Arginine is an awkward side chain to recognise: its charged tip calls for acids and hydrogen-bond acceptors, while its hydrocarbon stem suits nonpolar neighbours. The site considered here, on a bacterial WYL domain-containing protein, mixes arginines with leucines, so an antibody Fv must offer both kinds of chemistry close together.

Target sequence: MLPNTIQLISQAIKEKRCIAVRYHDQRQIRVVEPHAVYTDERGELVMDGYQTRGHSASGRPPPFWRPFRMSKITAVSVLKETFQPRVAEGFSANRLKYRSGLVAIVQDSQPAFAYVYPAQTTEIGPHLPDGLRR

Starting Fv: VH: QVQLVQSGAEVKKPGSSVKVSCKASGYTFTSYVIHWVRQAPGQGLEWMGIIDPGDDSTYYNQRFKGRVTITADESTSTAYMELSSLRSEDTAVYYCARDGESIIALEYWGQGTLVTVSS VL: DIVMTQTPLSLSVTPGQPASISCRSSQSLVTISGNTQLHWYLQKPGQSPQLLIYKVSNRASGVPDRFSGSGSGTDFTLKISRVEAEDVGVYYCMQSRQLPHTFGQGTKLEIK

Modelled complex:
Amino acid sequence: MLPNTIQLISQAIKEKRCIAVRYHDQRQIRVVEPHAVYTDERGELVMDGYQTRGHSASGRPPPFWRPFRMSKITAVSVLKETFQPRVAEGFSANRLKYRSGLVAIVQDSQPAFAYVYPAQTTEIGPHLPDGLRR
Amino acid sequence: QVQLVQSGAEVKKPGSSVKVSCKASGYTFTSYVIHWVRQAPGQGLEWMGIIDPGDDSTYYNQRFKGRVTITADESTSTAYMELSSLRSEDTAVYYCARDGESIIALEYWGQGTLVTVSS
Amino acid sequence: DIVMTQTPLSLSVTPGQPASISCRSSQSLVTISGNTQLHWYLQKPGQSPQLLIYKVSNRASGVPDRFSGSGSGTDFTLKISRVEAEDVGVYYCMQSRQLPHTFGQGTKLEIK
């Protein structure tokens, strides 16, 4: 993962700007609307992006949603092109995957994000509540 | 109008499994998460787990890990909770609940399903 | 896991008098966006729980203005300015700040 990839993509999310990425071992560029950065169930950083142009290894034509593993992004540039949240295409900030380890997420207003990386988990197991009638 | 309608009461023997259904209506099923919460007789609320029908991702309370499975069927707009290896202390009312439109809070609740585990 | 602790566990109130219920969390409930993920539910006798207050102080639809919520970080309070007979039931606080979500033990409100 590039040293400043989190900061660049988080800023693009805040400003609702498209990004150009190279992904995995591929040279070709993808143009992506970044909607969220979060940690998955294995603690790995993922960017949910709506790819609008560029390469697909499967040959699937854009546009489509893709979870990009941030460790596999080999180049990133923030573009002047902007976007609006793809709610009609299935984006929802209420998704379960965004409820732990969230780093950045696109919002309708200008969010004042405090960028936290990485999220940590130290938890006390739940206790059953004291007995109450039903 | 959002509704969550659950399957009927069940009586089970220790060691068996139960599968409770929660049929959703009045909204786009894949747009909101479904929680499962239980309440033993005379006890408080216990959060069991959650499913996102939009991508089938789940999270289970560690207390139930290995015994609870939560699934969703988009074609019928129905969520399911299955609890295996039942014990008498699993006797409870089981609820499904949905988040509010812009809030991570359990705004809509099913009517509850009583599961009784007795030998 | 975040432990939620309610006090008192039982409350008996003369109609028309105020009531106050405390909820404390073992960790801050504030998110990176500044929202505080603390909610209150009422379970009336024989009914499913119903959302009463969300995000500390916002009343759910149809909830009378005699109910109010307050607090910050880890300490929260639900107040009923004048208790009525229909307010009988068990009140729960709940956090949705992180998974697993957790409830307080409940506070039973009775009319004396």

HC and LC mark the antibody's heavy and light chains, and numbering runs sequentially along each chain rather than by an antibody scheme. All structures and binding changes here are computed predictions, not observations.

In the starting design, HC Asp52 forms a salt bridge with target Arg95, which also hydrogen-bonds to the backbone of HC Thr30. HC Asp99 pairs with target Arg99, while HC Val33 and HC Ile104 lie against that arginine. Target Leu96 meets HC Val33, HC Ile50, HC Asp52 and LC Leu99, and LC Ile32 rests on target Leu102.

## Variant 1: LC His101

With tyrosine in place of LC His101, in CDR-L3, predicted affinity increases. The histidine only grazes target Arg99, whereas the tyrosine hydrogen-bonds to it in a shifted pose. The longer side chain probably brings an acceptor within reach of the arginine. This variant becomes the current lead.

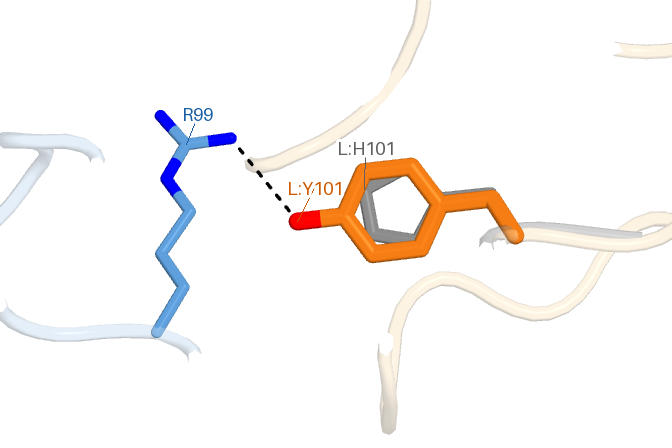
Tyrosine (orange) in place of LC His101 (gray) beside target Arg99 (blue), with the old binder laid onto the new pose. These views use one predicted model apiece and draw its polar contacts as dashes; the text counts only contacts that most of the models share.

## Variant 2: LC Thr31

Aspartate in place of LC Thr31, in CDR-L1, is expected to give a stronger binder. Neither residue keeps a steady contact with the target, but the pose adjusts and LC Leu99 comes to lie against target Arg99. The benefit may be indirect, through loop shape or longer-range attraction to a basic site. The current lead now carries both LC edits.

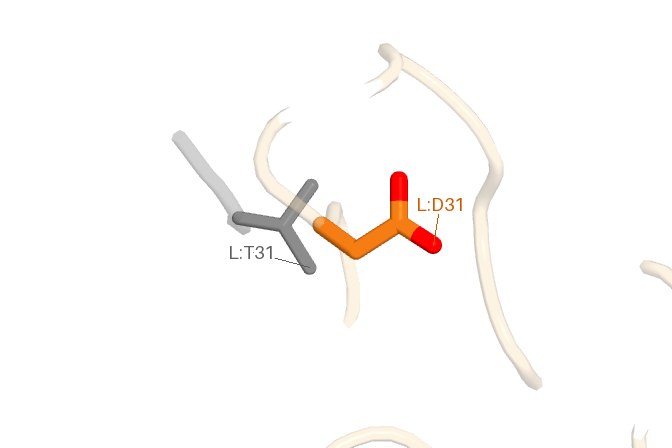
Aspartate in place of LC Thr31, with no target residue near enough to draw.

## Variant 3: HC Ile50

The modelled interaction gets weaker with methionine in place of HC Ile50, in CDR-H2. Methionine keeps the contact with target Leu96 and reaches target Arg99 too, while HC Tyr59 joins in against the leucine. But the pose moves, breaking the current lead's hydrogen bonds from LC Tyr101 to target Arg99 and from the HC Ser31 backbone to target Arg95. The extra nonpolar contact apparently fails to repay that loss, and isoleucine stays.

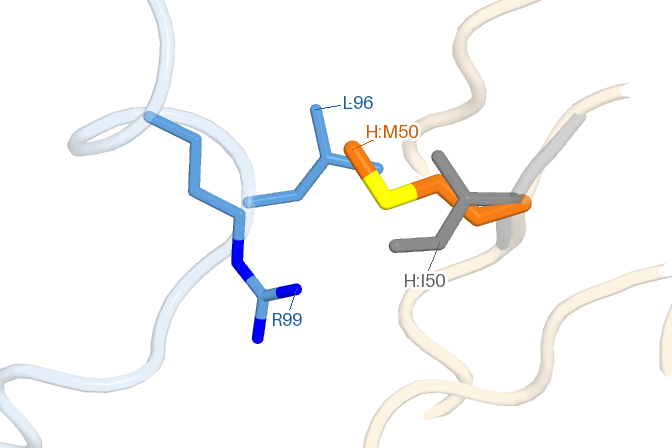
Methionine in place of HC Ile50 near target Leu96 and Arg99, with the old binder overlaid on the new pose.

## Variant 4: HC Ser57

With phenylalanine in place of HC Ser57, in CDR-H2, predicted affinity decreases sharply. Serine scarcely reaches target Leu96; the ring presses against both it and target Lys97. The binder shifts and HC Ser31 loses its backbone hydrogen bond to target Arg95, suggesting that bulk here displaces the antibody from a better seat. The edit is dropped.

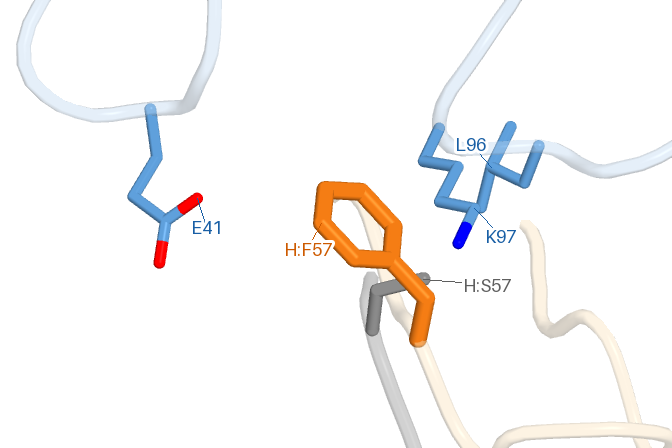
Phenylalanine in place of HC Ser57, with target Glu41, Leu96 and Lys97.

## Variant 5: HC Val33 and Thr58

This variant has methionine in place of HC Val33, in CDR-H1, and leucine in place of HC Thr58, in CDR-H2. It is much less likely to bind, by the model. In the current lead the valine touches only target Arg99, while methionine also spreads over target Asn94, Arg95 and Leu96. HC position 58 stays at the fringe of target Leu96.

In the altered pose, the HC Ser31 backbone switches its hydrogen bond from target Arg95 to Asn94, and LC Leu99 and LC Tyr101 both let go of target Arg99. Crowding by methionine is plausible, but the edits cannot be judged separately. Neither is kept.

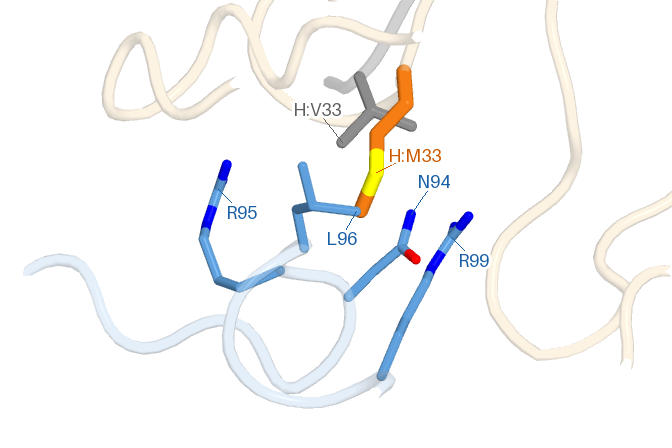
Methionine in place of HC Val33 among target Asn94, Arg95, Leu96 and Arg99.

## Variant 6: HC Asp99

Glutamate in place of HC Asp99, in CDR-H3, leaves predicted affinity about the same. The longer acid preserves the salt bridge to target Arg99. As the pose changes, HC Val33 and LC Leu99 come off that arginine and HC Ser31 loses its bond to target Arg95, so the charge pair may matter more than the exact arrangement around it. The current lead keeps aspartate.

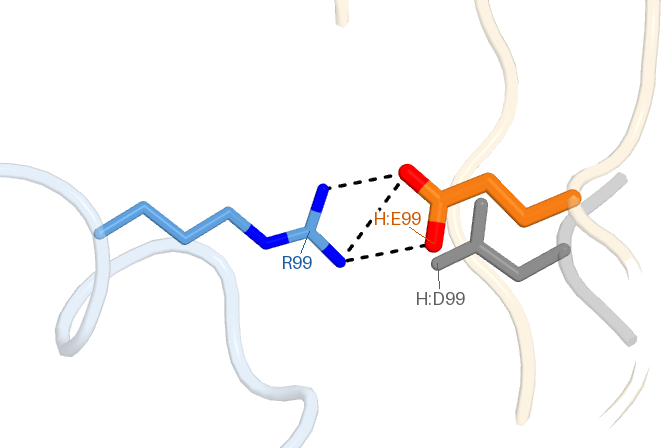
Glutamate in place of HC Asp99 beside target Arg99.

## Variant 7: HC Ile50

With leucine in place of HC Ile50, the design is expected to be a much weaker binder. Both isomers contact target Leu96, yet the pose shifts: HC Asp52 no longer nestles against that leucine, LC Leu99 leaves target Arg99, and the HC Ser31 bond to target Arg95 breaks. Leucine and methionine both lack isoleucine's branch at the beta carbon, so shape seems to matter here beyond hydrophobicity. Isoleucine is retained.

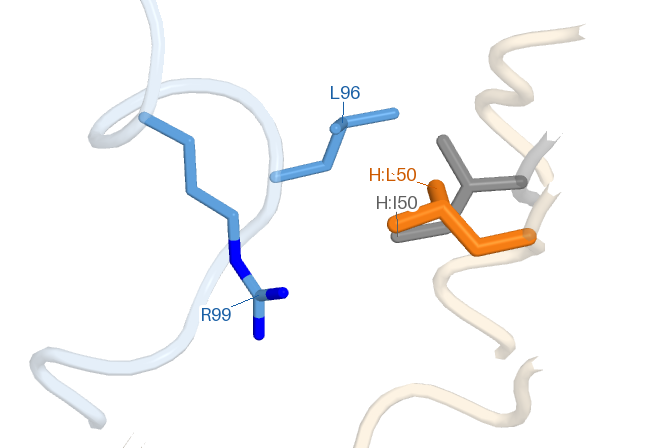
Leucine in place of HC Ile50, with target Leu96 and Arg99.

## Variant 8: HC Gly54 and Ile103

With isoleucine in place of HC Gly54, in CDR-H2, and serine in place of HC Ile103, in CDR-H3, the modelled interaction gets stronger. Glycine offers target Arg95 almost nothing, whereas isoleucine lays a nonpolar surface against it. Serine gives up a faint contact with target Asn94, and the neighbouring HC Ile104 now settles against that residue. Either edit could be responsible, and both enter the current lead.

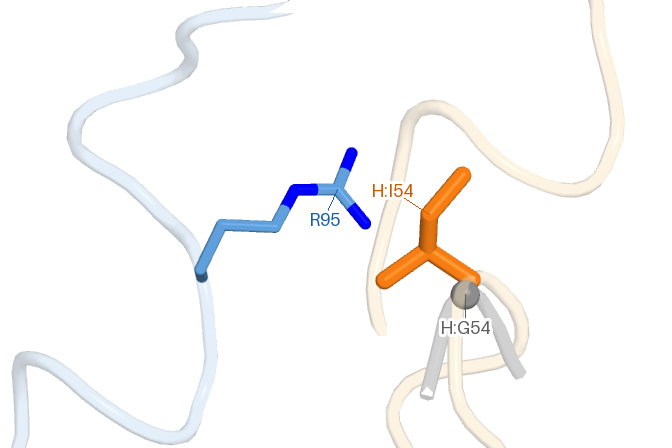
Isoleucine in place of HC Gly54 beside target Arg95.

## Variant 9: LC Leu99

Threonine in place of LC Leu99, in CDR-L3, brings a large decrease in predicted affinity. Leucine lies against target Arg99, but the shorter, more polar threonine holds no lasting target contact, and the pose moves. The arginine has probably lost useful nonpolar cover. The current lead is unchanged.

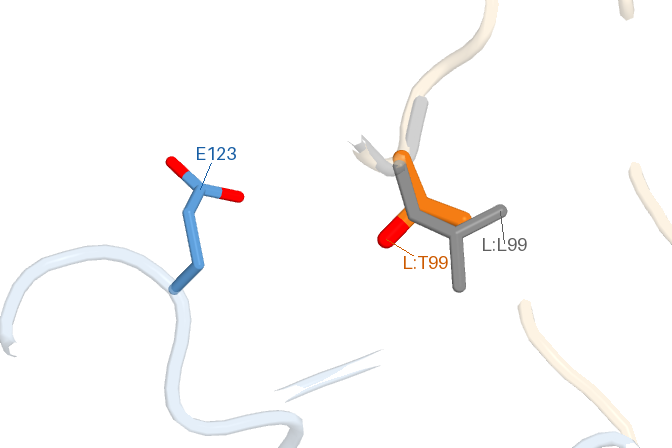
Threonine in place of LC Leu99, with target Glu123 drawn and the old binder superimposed on the new pose.

## Variant 10: LC Leu99

Tryptophan in place of LC Leu99 makes the design far less likely to bind, by the model. The large ring touches target Leu96 and Ser100 as well as Arg99, but LC Tyr101 loses its hydrogen bond to the arginine. Leucine, which stays, seems long enough to reach the target without disturbing its neighbour.

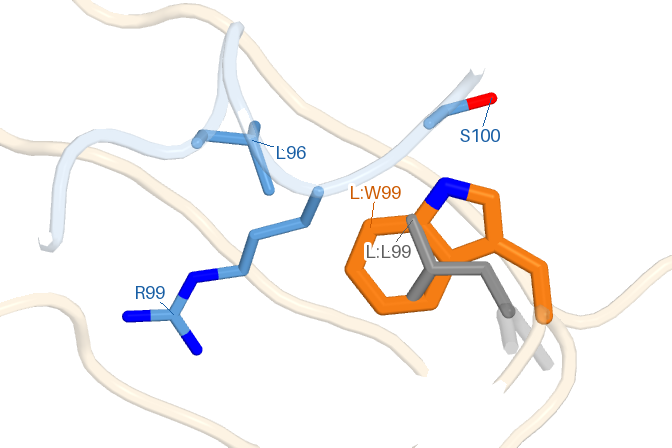
Tryptophan in place of LC Leu99 near target Leu96, Arg99 and Ser100, with the old binder laid onto the new pose.

## Variant 11: HC Thr58 and LC Ile32

Proline in place of HC Thr58 comes with leucine in place of LC Ile32, in CDR-L1, and predicted affinity decreases. Proline, like threonine, only brushes target Leu96. The leucine keeps isoleucine's contacts with Leu102 and Val103 of the target but misses Ala104. That lost contact or proline's backbone constraint could account for the result, and neither edit goes forward.

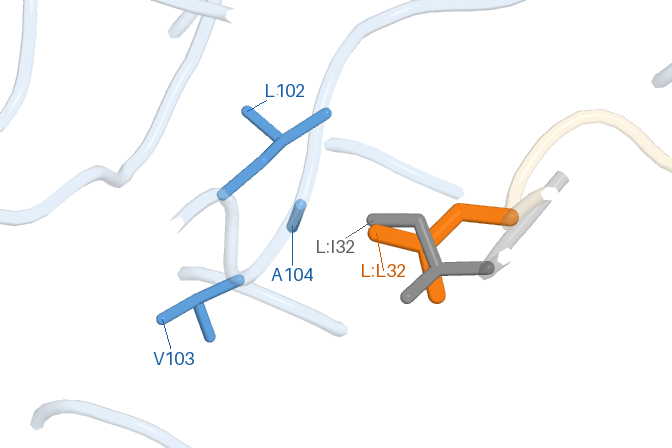
Leucine in place of LC Ile32, with target Leu102, Val103 and Ala104.

## Variant 12: HC Ser57

Aspartate in place of HC Ser57 is expected to make a weaker binder. It sits closer against target Leu96 than serine does, and the pose shifts. A carboxylate is a poor partner for leucine, but nonpolar phenylalanine also scores lower here, so the shared problem may be size. Serine remains.

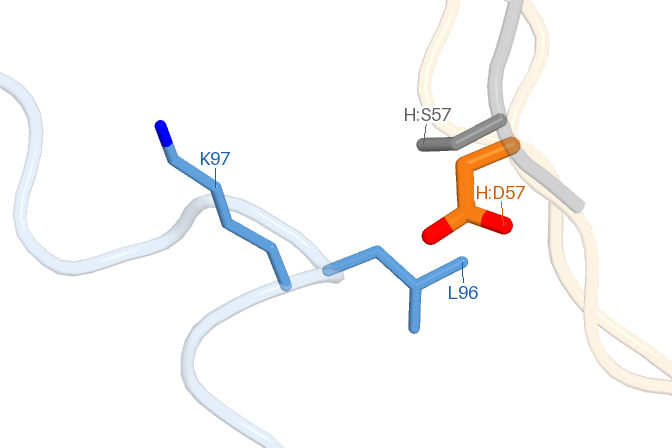
Aspartate in place of HC Ser57 near target Leu96 and Lys97.

## Variant 13: HC Asp99

With glutamine in place of HC Asp99, the modelled interaction gets much weaker. The salt bridge to target Arg99 disappears, leaving only a glancing contact with target Asn94. In the new pose, HC Val33 and LC Tyr101 also lose the arginine. Similarly sized glutamate is tolerated, which points to charge as the essential feature. The edit is discarded.

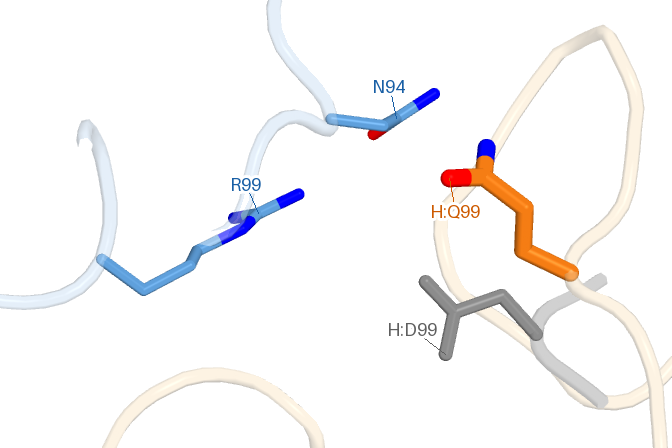
Glutamine in place of HC Asp99, with target Asn94 and Arg99.

## Variant 14: HC Ile54

Tyrosine in place of HC Ile54 makes little difference to predicted affinity. The ring takes over the contact with target Arg95, but that arginine loses its salt bridge to HC Asp52 and its hydrogen bonds to the HC Thr30 and Ser31 backbones. An aromatic face against a cation may compensate, though the contacts alone do not explain the tie. The current lead keeps isoleucine.

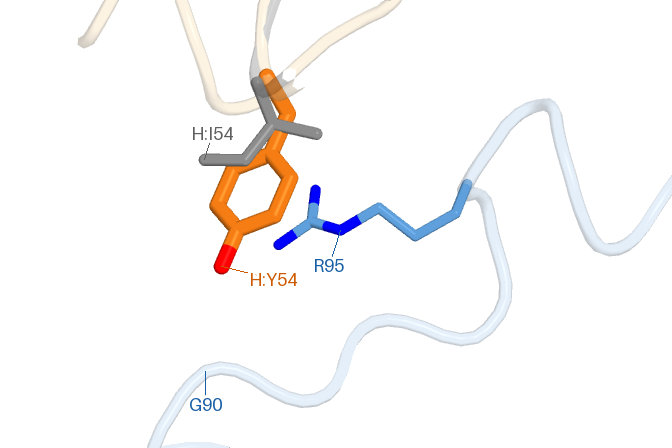
Tyrosine in place of HC Ile54 beside target Arg95.

## Variant 15: HC Ser31 and Ile54

Tyrosine in place of HC Ser31, in CDR-H1, together with glutamate in place of HC Ile54, leaves the design less likely to bind, by the model. The pose shifts, although tyrosine keeps the backbone hydrogen bond to target Arg95. Glutamate lies against that arginine without forming a salt bridge, so it may pay to shed water for little return. The contacts single out neither edit, and both are dropped.

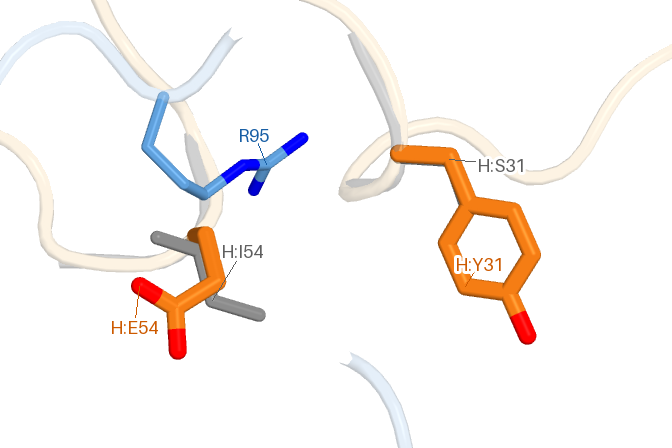
Tyrosine in place of HC Ser31 and glutamate in place of HC Ile54 near target Arg95, with the old binder overlaid on the new pose.

## The resulting design

Variant 8 is the best overall, with a confidently modelled interface and much higher predicted affinity than the start. It carries tyrosine in place of LC His101, aspartate in place of LC Thr31, isoleucine in place of HC Gly54 and serine in place of HC Ile103.

Final Fv: VH: QVQLVQSGAEVKKPGSSVKVSCKASGYTFTSYVIHWVRQAPGQGLEWMGIIDPIDDSTYYNQRFKGRVTITADESTSTAYMELSSLRSEDTAVYYCARDGESSIALEYWGQGTLVTVSS VL: DIVMTQTPLSLSVTPGQPASISCRSSQSLVDISGNTQLHWYLQKPGQSPQLLIYKVSNRASGVPDRFSGSGSGTDFTLKISRVEAEDVGVYYCMQSRQLPYTFGQGTKLEIK

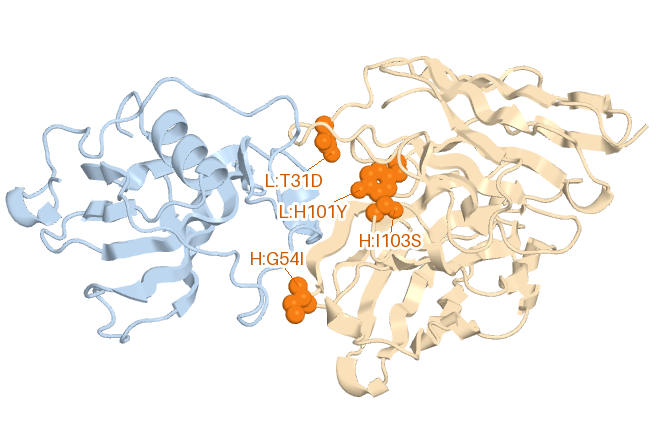
The whole final complex, with the target pale blue, the binder pale orange and the side chains that differ from the start as orange spheres.

## What this target wants

The predictions favor giving each arginine both polar and nonpolar partners. For target Arg99, that means an acid at HC 99, a hydrogen-bonding tyrosine at LC 101 and a mid-sized leucine at LC 99, flanked by HC Val33 and HC Ile104. Target Arg95 is held by HC Asp52 and the CDR-H1 backbone, with isoleucine at HC 54, where tyrosine does about as well. Isoleucine is preferred at HC 50 against target Leu96, and LC Ile32 covers target Leu102 through Ala104. Aspartate at LC 31 is favored despite having no steady contact.

The predictions argue against neutralising HC 99, enlarging HC Ser57, reshaping HC Ile50, or making LC 99 either small and polar or very bulky. A side chain that touches more of the target often fares worse in the model when it disturbs the hydrogen bonds to the arginines.